Shaping a minibinder against the Mu-like prophage FluMu protein gp41

The site on this Treponema protein, the Mu-like prophage FluMu protein gp41, mixes greasy helical surface with charged side chains and exposed backbone. A binder must cover the nonpolar part without stripping water from polar groups it cannot pair with. The candidate is a 79-residue minibinder that meets the site with two helices.

Target sequence, possibly one domain of the protein: MKTIYLKHPVTLGERTVSELTLSQPKVKHFMRTDGHAAGDVASDIALLSGLTGEPESLLQEIDPRDWATIRYDLQKIYAVFFGLKADYEDPSNEANTGEDPTKAAD

Starting binder: MSERERELERKLRRLEFLVDNFREASELYAEMMKELIEEYRESGDEEEREELERQRRWLIRIFIKVLRRFLRRVEEVLS

Here is the predicted structure of the unmutated complex.
Amino acid sequence: MKTIYLKHPVTLGERTVSELTLSQPKVKHFMRTDGHAAGDVASDIALLSGLTGEPESLLQEIDPRDWATIRYDLQKIYAVFFGLKADYEDPSNEANTGEDPTKAAD
Amino acid sequence: MSERERELERKLRRLEFLVDNFREASELYAEMMKELIEEYRESGDEEEREELERQRRWLIRIFIKVLRRFLRRVEEVLS
Repeated sequence: MKTIYLKHPVTLGERTVSELTLSQPKVKHFMRTDGHAAGDVASDIALLSGLTGEPESLLQEIDPRDWATIRYDLQKIYAVFFGLKADYEDPSNEANTGEDPTKAAD
Repeated sequence: MSERERELERKLRRLEFLVDNFREASELYAEMMKELIEEYRESGDEEEREELERQRRWLIRIFIKVLRRFLRRVEEVLS
């Protein structure tokens, strides 16, 4: 369980969200990323939606400054689960953003 | 410190990093597998059990890829 505080709260309709509570990651959450390349925004939003219980439409409105921090945390989660940590050691390293984590080690 | 000694030190740090990362992934895999098995045993719904089996097979496939990637990287350091 981890709470991420948004420096720039998101308002969608009547809701104002200033924090995101990430649940324990489960297989079903990671499976939502299946077929997406690492670093794909759609994959990140899908994973985050599963972890927070927030709709993707709300998460799409997150300020880019907060989003950069969130993506860094998500990359760490990805890296641990998919065994890619050696490839994500530096968050600024874009060389791995196109790699499909489900791709052809077979 | 000689250049050979620096190279060996870099290889040692690289191997330690790879081993630590694989250990962390393995612990997460084991925890997730335990949760799936427990949910399966507690479920009385056949459709839910089928979904849990799909998740289990997916998880196994992913971990095999993680293991193969780990072995490849160790071989690269030691070559």

All structures and effects described here come from computer prediction, and real binding may differ. In the starting model, the binder's Leu28 and Met32 (first helix) and Trp58, Leu59 and Ile62 (second helix) surround the target's Phe81. Nearby, binder Glu24 and Arg73 form salt bridges with target Lys85 and Asp87. Each mutant carries one or two swaps in the binder and is compared with the current lead, the best design so far.

The first mutant, Leu28Tyr, is predicted to be harmless. Tyrosine lies against the target's Val80 and Phe81 just as leucine does, so the ring finds no new partner. A salt bridge appears between binder Arg61 and target Asp34 without overall benefit, and the starting design remains the lead.

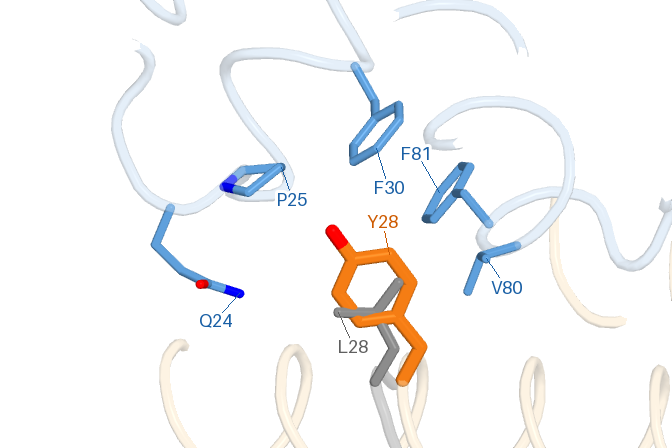
Leu28Tyr near target Phe30, Val80 and Phe81, with the old side chain gray, the new one orange and the target's residues blue. Throughout, dashed lines are the polar contacts of just the one model drawn; a bond that most other predictions lack is treated as absent in the text.

Ala25Ser brings a large predicted gain. Alanine, on the first helix, only grazes the target's Val80, whereas the serine hydroxyl forms a hydrogen bond to that residue's backbone. Satisfying a backbone group with so little added bulk probably explains the gain. Binder Arg54 also comes to rest on target Met31, and binder Ile62 on target Thr102. This mutant becomes the current lead.

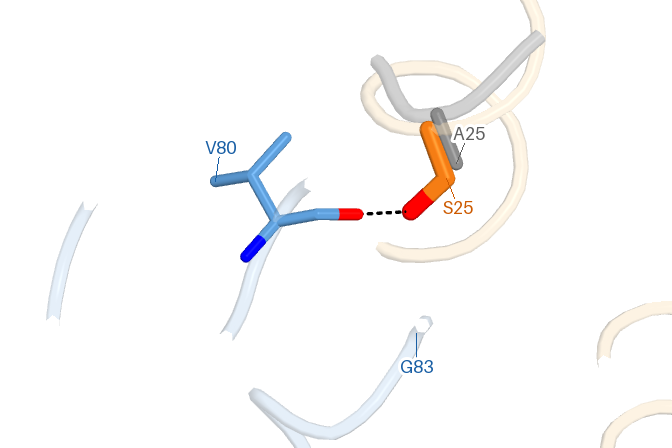
Ala25Ser beside target Val80 and Gly83.

Ser25Leu is predicted to be harmful. Leucine reaches the target's Phe81 and Gly83 but cannot make the backbone hydrogen bond. Other contacts go too, including the hydrogen bond from binder Trp58 to target Asp34, suggesting that the bulkier group disturbs how the helices sit. Serine stays.

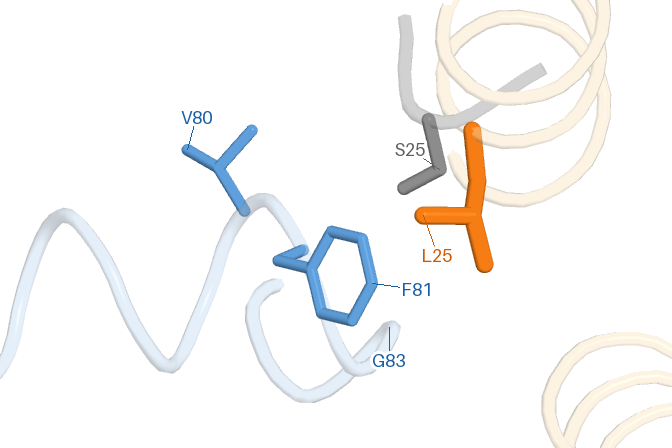
Ser25Leu with target Val80, Phe81 and Gly83.

Pairing Ile62Tyr with Lys65Arg gives a large predicted loss. In the lead, Ile62 touches the target's Phe81, Phe82 and Thr102, and Lys65 also meets Thr102. The mutant cannot be placed reliably on the target, so there are no new contacts to read. Tyrosine may crowd the phenylalanines, but the effects of these second-helix swaps cannot be separated.

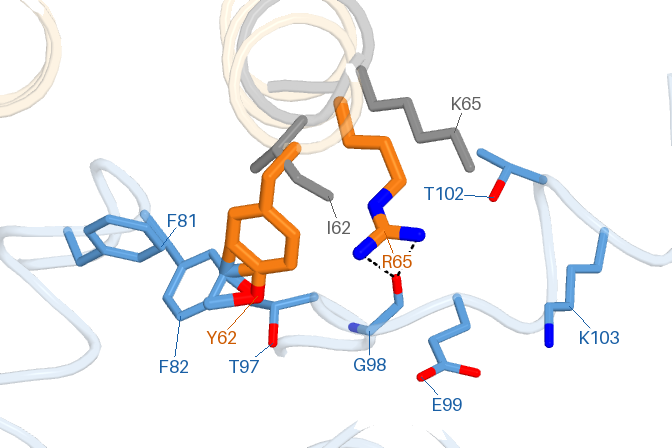
Ile62Tyr and Lys65Arg near target Phe81, Phe82 and Thr102.

Glu24Ile together with Leu28Trp is predicted to be very harmful. Isoleucine gives up the salt bridge to target Lys85 and scarcely reaches Val80. Tryptophan spreads beyond leucine's contact with Phe81 onto the target's Pro25, Phe30 and Val80. Wider coverage is evidently not enough, though either the missing charge or the oversized ring could be responsible.

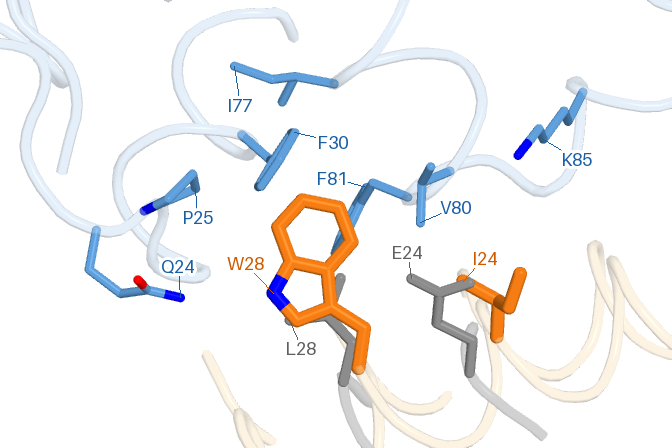
Glu24Ile and Leu28Trp with target Pro25, Phe30, Val80, Phe81 and Lys85.

For Tyr29Lys, the prediction is a gain. Both residues lie against target Phe81 and hydrogen-bond to its backbone, since lysine, like tyrosine, carries a polar tip on a nonpolar stem. The difference is one turn back along the first helix, where Ser25 now also bonds to the Phe81 backbone. The slimmer side chain may let the helix settle more favorably. Lys29 joins Ser25 in the current lead.

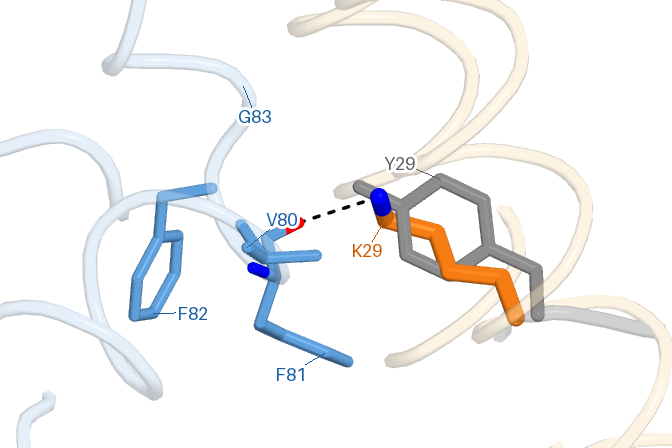
Tyr29Lys next to target Val80, Phe81, Phe82 and Gly83.

Leu59Val with Arg72Tyr leaves the prediction essentially unchanged. Valine, though shorter, keeps leucine's contacts with target Val27 and Phe81. Arg72 only brushes target Asp106, and tyrosine finds no lasting partner, so little seems to be at stake there. Neither swap is carried forward.

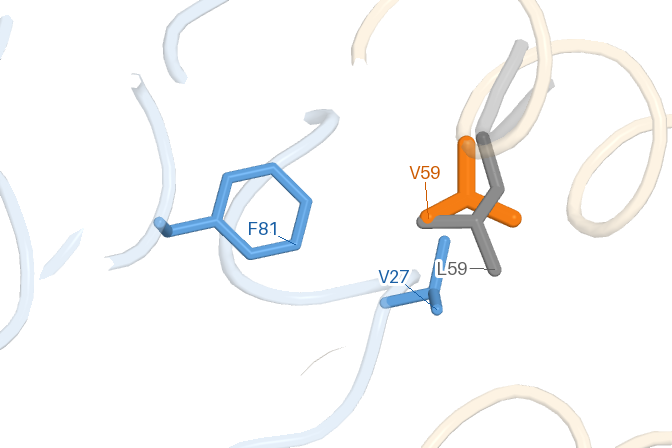
Leu59Val facing target Val27 and Phe81.

The combination of Ser25Gln and Val66Phe is a predicted loss. Glutamine keeps the hydrogen bond to the target's Val80 backbone and touches Gly83, but drops the bond to Phe81. On the second helix, Phe66 fails to maintain valine's contact with target Phe82. Binder Trp58 also parts from target Asp34, which pairs with binder Arg61 instead. Both swaps add bulk, and either could cause the loss.

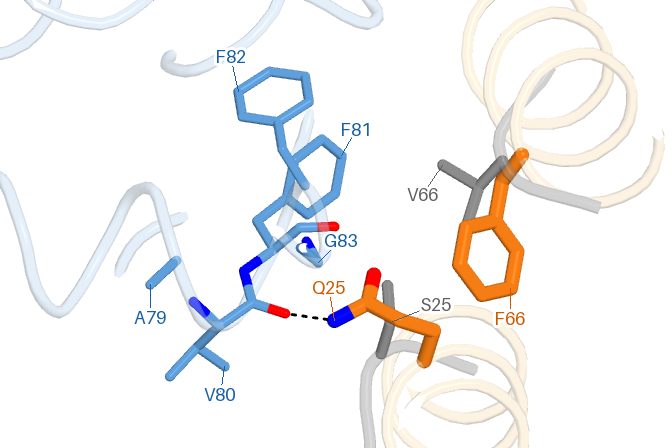
Ser25Gln and Val66Phe around target Val80, Phe81, Phe82 and Gly83.

Glu39Arg plus Gln55Arg is predicted to be harmless. Reversing the charge at position 39 removes a salt bridge to target Lys26, while Arg55 covers the target's Val27, Lys28 and Met31 as glutamine does. The bridge appears dispensable, unless one swap offsets the other. The lead stands.

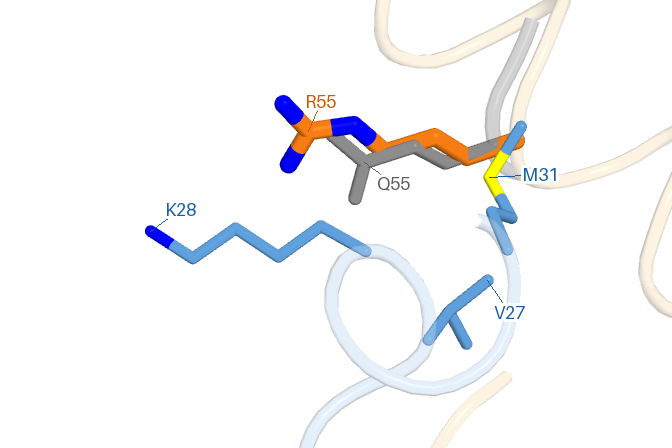
Gln55Arg beside target Val27, Lys28 and Met31.

With Val66Pro comes a large predicted loss. Valine rests on target Phe82, which proline hardly reaches. Proline also lacks the backbone NH that a helix needs for its internal hydrogen bonds, so it probably distorts the second helix close to the center of the interface.

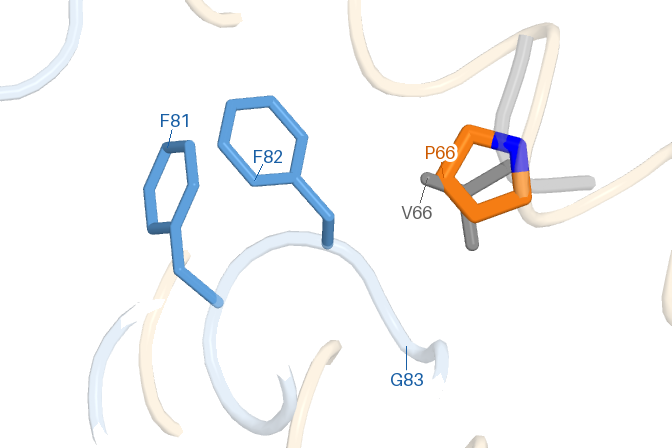
Val66Pro near target Phe81, Phe82 and Gly83.

Phe17Pro is predicted to be harmless. The phenylalanine's contacts with target Ala86 and Glu89 shrink to a faint touch on Glu89, and binder Arg14 loses its salt bridge to target Asp90. This stretch of the first helix lies at the edge of the interface, which may be why proline is tolerated. The lead keeps Phe17.

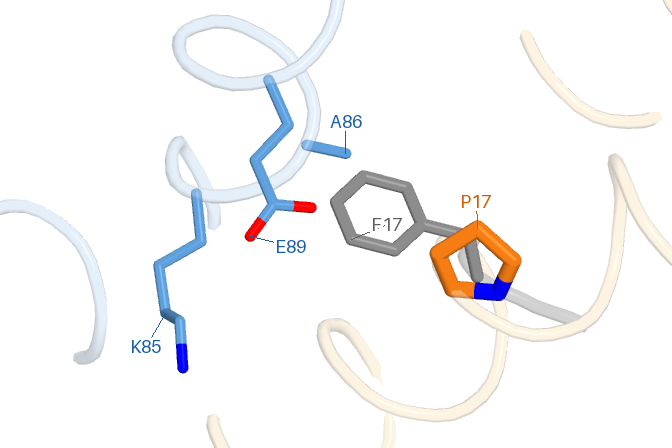
Phe17Pro with target Lys85, Ala86 and Glu89.

Ile62Ser makes no real difference to the prediction. Serine leaves target Thr102 and only skims Phe81 and Phe82, and the bridge from binder Arg14 to target Asp90 again disappears. The contacts do not explain why losing this much nonpolar packing costs so little. Isoleucine is retained.

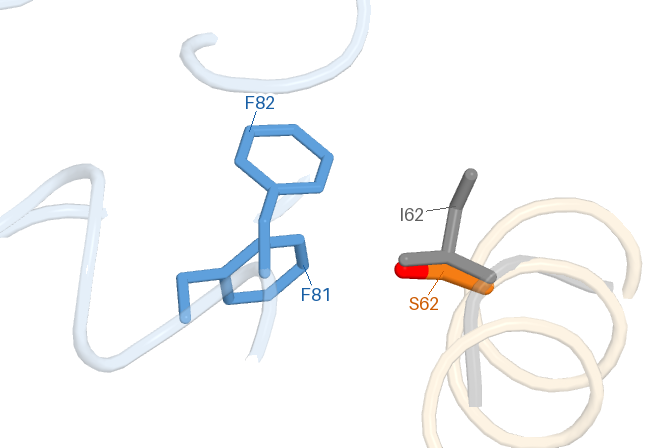
Ile62Ser near target Phe81 and Phe82, with the old binder laid onto the new pose.

Trp58Ala is predicted to be very harmful. From the second helix, tryptophan spans the target's Val27, Phe30, Met31, Phe81 and Phe82, and both touches and hydrogen-bonds to Asp34. Alanine reaches only Met31. The likely cost is a large gap in the middle of the nonpolar interface.

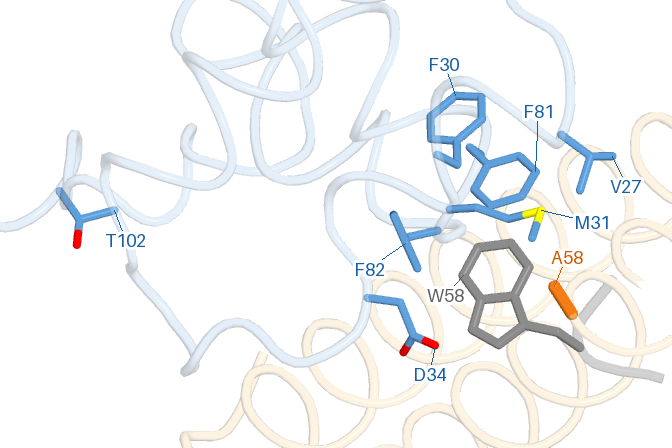
Trp58Ala among target Val27, Phe30, Met31, Asp34, Phe81 and Phe82.

Arg73Lys has a neutral predicted effect. Lysine preserves the salt bridge from the second helix to target Asp87, which seems content with either positive group. The lead keeps arginine.

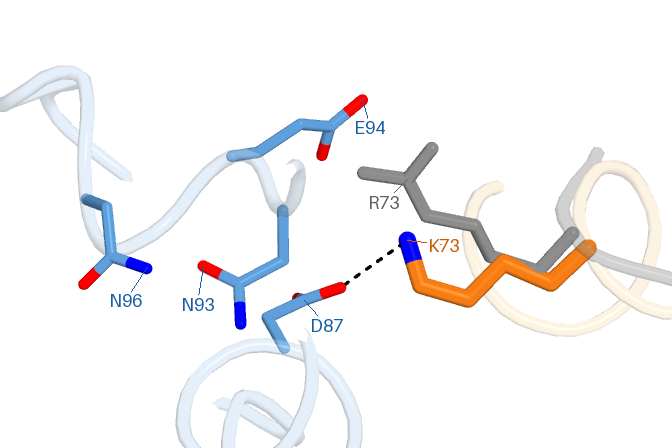
Arg73Lys near target Asp87, Asn93 and Asn96.

Phe17Met yields neither a predicted gain nor a loss. Methionine meets target Ala86 and Glu89 as the ring does, consistent with an undemanding position, and the lead is unchanged.

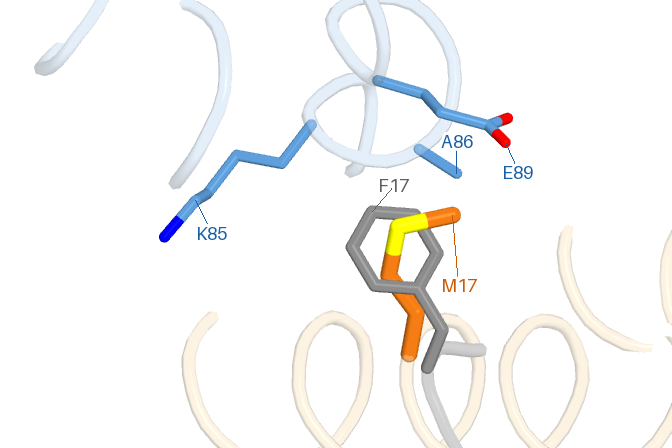
Phe17Met beside target Lys85, Ala86 and Glu89.

Glu24Tyr combined with Trp58Leu produces a large predicted loss. Tyrosine cannot reproduce glutamate's salt bridge to target Lys85, and leucine offers far less surface than tryptophan to the patch around target Phe30 and Phe81. The model finds no dependable arrangement of the complex, and the damage cannot be assigned to one swap.

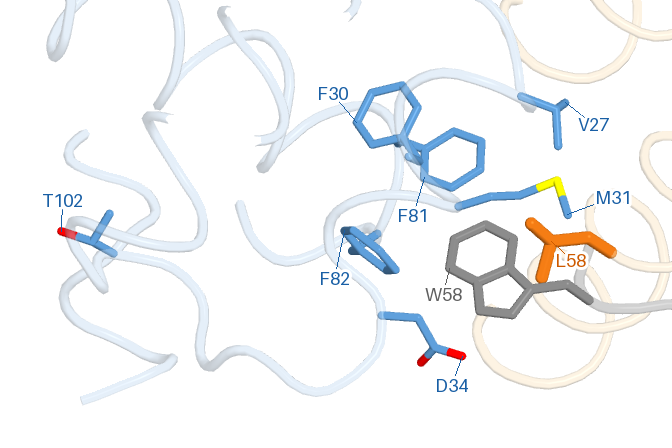
Trp58Leu with target Val27, Phe30, Met31, Asp34, Phe81 and Phe82.

Gln55Ile is predicted to be harmless. Isoleucine keeps the contacts with target Val27 and Met31 but not Lys28, and binder Trp58 no longer leans on target Asp34. Position 55 apparently accepts polar and nonpolar side chains alike, and glutamine remains.

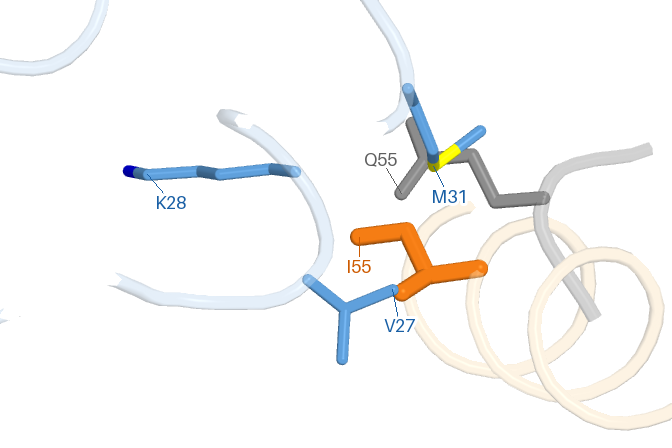
Gln55Ile facing target Val27, Lys28 and Met31.

Under Trp58Phe, the prediction holds steady. Phenylalanine still covers the target's Phe30, Met31, Asp34 and Phe81, although it loses Val27, Phe82 and the hydrogen bond to Asp34. Binder Ser25 also gives up its bond to the Phe81 backbone. Set beside the alanine result, this suggests that a broad ring matters more at position 58 than a hydrogen bond. Tryptophan stays in the lead.

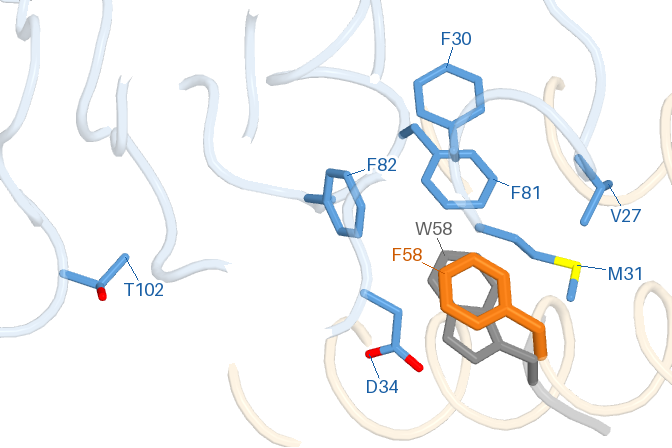
Trp58Phe amid target Val27, Phe30, Met31, Asp34, Phe81 and Phe82.

Leu28Tyr together with Arg73Lys is predicted to be helpful. In the current lead Leu28 touches only target Phe81, whereas tyrosine adds Phe30 and Val80. Lys73 maintains the bridge to target Asp87. Each swap was neutral alone, but tyrosine was tried before Ser25 and Lys29 arrived. Its wider reach in this setting is a plausible explanation, though a joint effect with lysine cannot be excluded. Both swaps are kept.

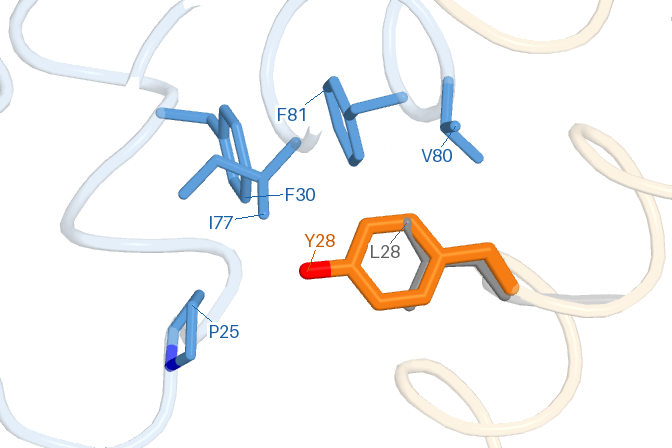
Leu28Tyr with target Pro25, Phe30, Ile77, Val80 and Phe81.

This last mutant is the best design overall. It carries Ala25Ser, Leu28Tyr, Tyr29Lys and Arg73Lys, has a confidently modelled interface, and represents a large predicted gain over the start.

Final binder: MSERERELERKLRRLEFLVDNFRESSEYKAEMMKELIEEYRESGDEEEREELERQRRWLIRIFIKVLRRFLRKVEEVLS

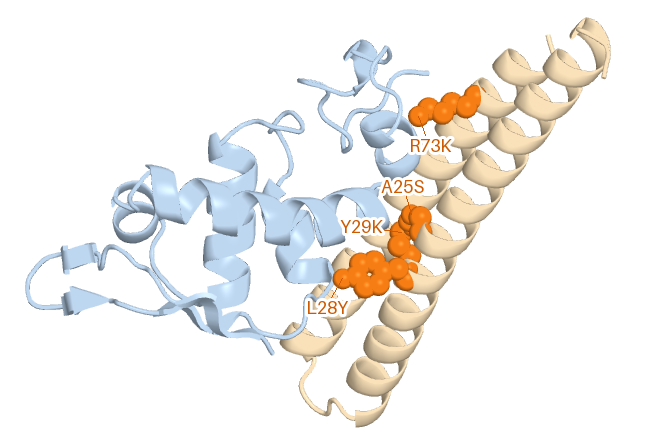
The whole final complex, with the target pale blue, the binder pale orange and the side chains that differ from the start as orange spheres.

For this target, the predictions favor covering the nonpolar patch formed by its Val27, Phe30, Met31, Phe81 and Phe82 while hydrogen-bonding to the backbone of its Val80 and Phe81. On the binder, that means a broad aromatic ring at 58, either tryptophan or phenylalanine, and a small hydrogen-bonding serine at 25. Lysine is preferred to tyrosine at 29, and tyrosine suits 28 in the company of Ser25, Lys29 and Lys73. Position 66 does best with valine among the residues tried, and 73 can offer either lysine or arginine to target Asp87. Glu24 is worth keeping opposite target Lys85, although it was never changed alone. Positions 17 and 55 are permissive, and 59 and 62 appear to tolerate smaller residues.

The predictions disfavor leucine at 25, alanine at 58 and proline at 66. They also advise caution with tryptophan at 28, tyrosine at 62, phenylalanine at 66 and leucine at 58, each seen only in a double mutant with a predicted loss.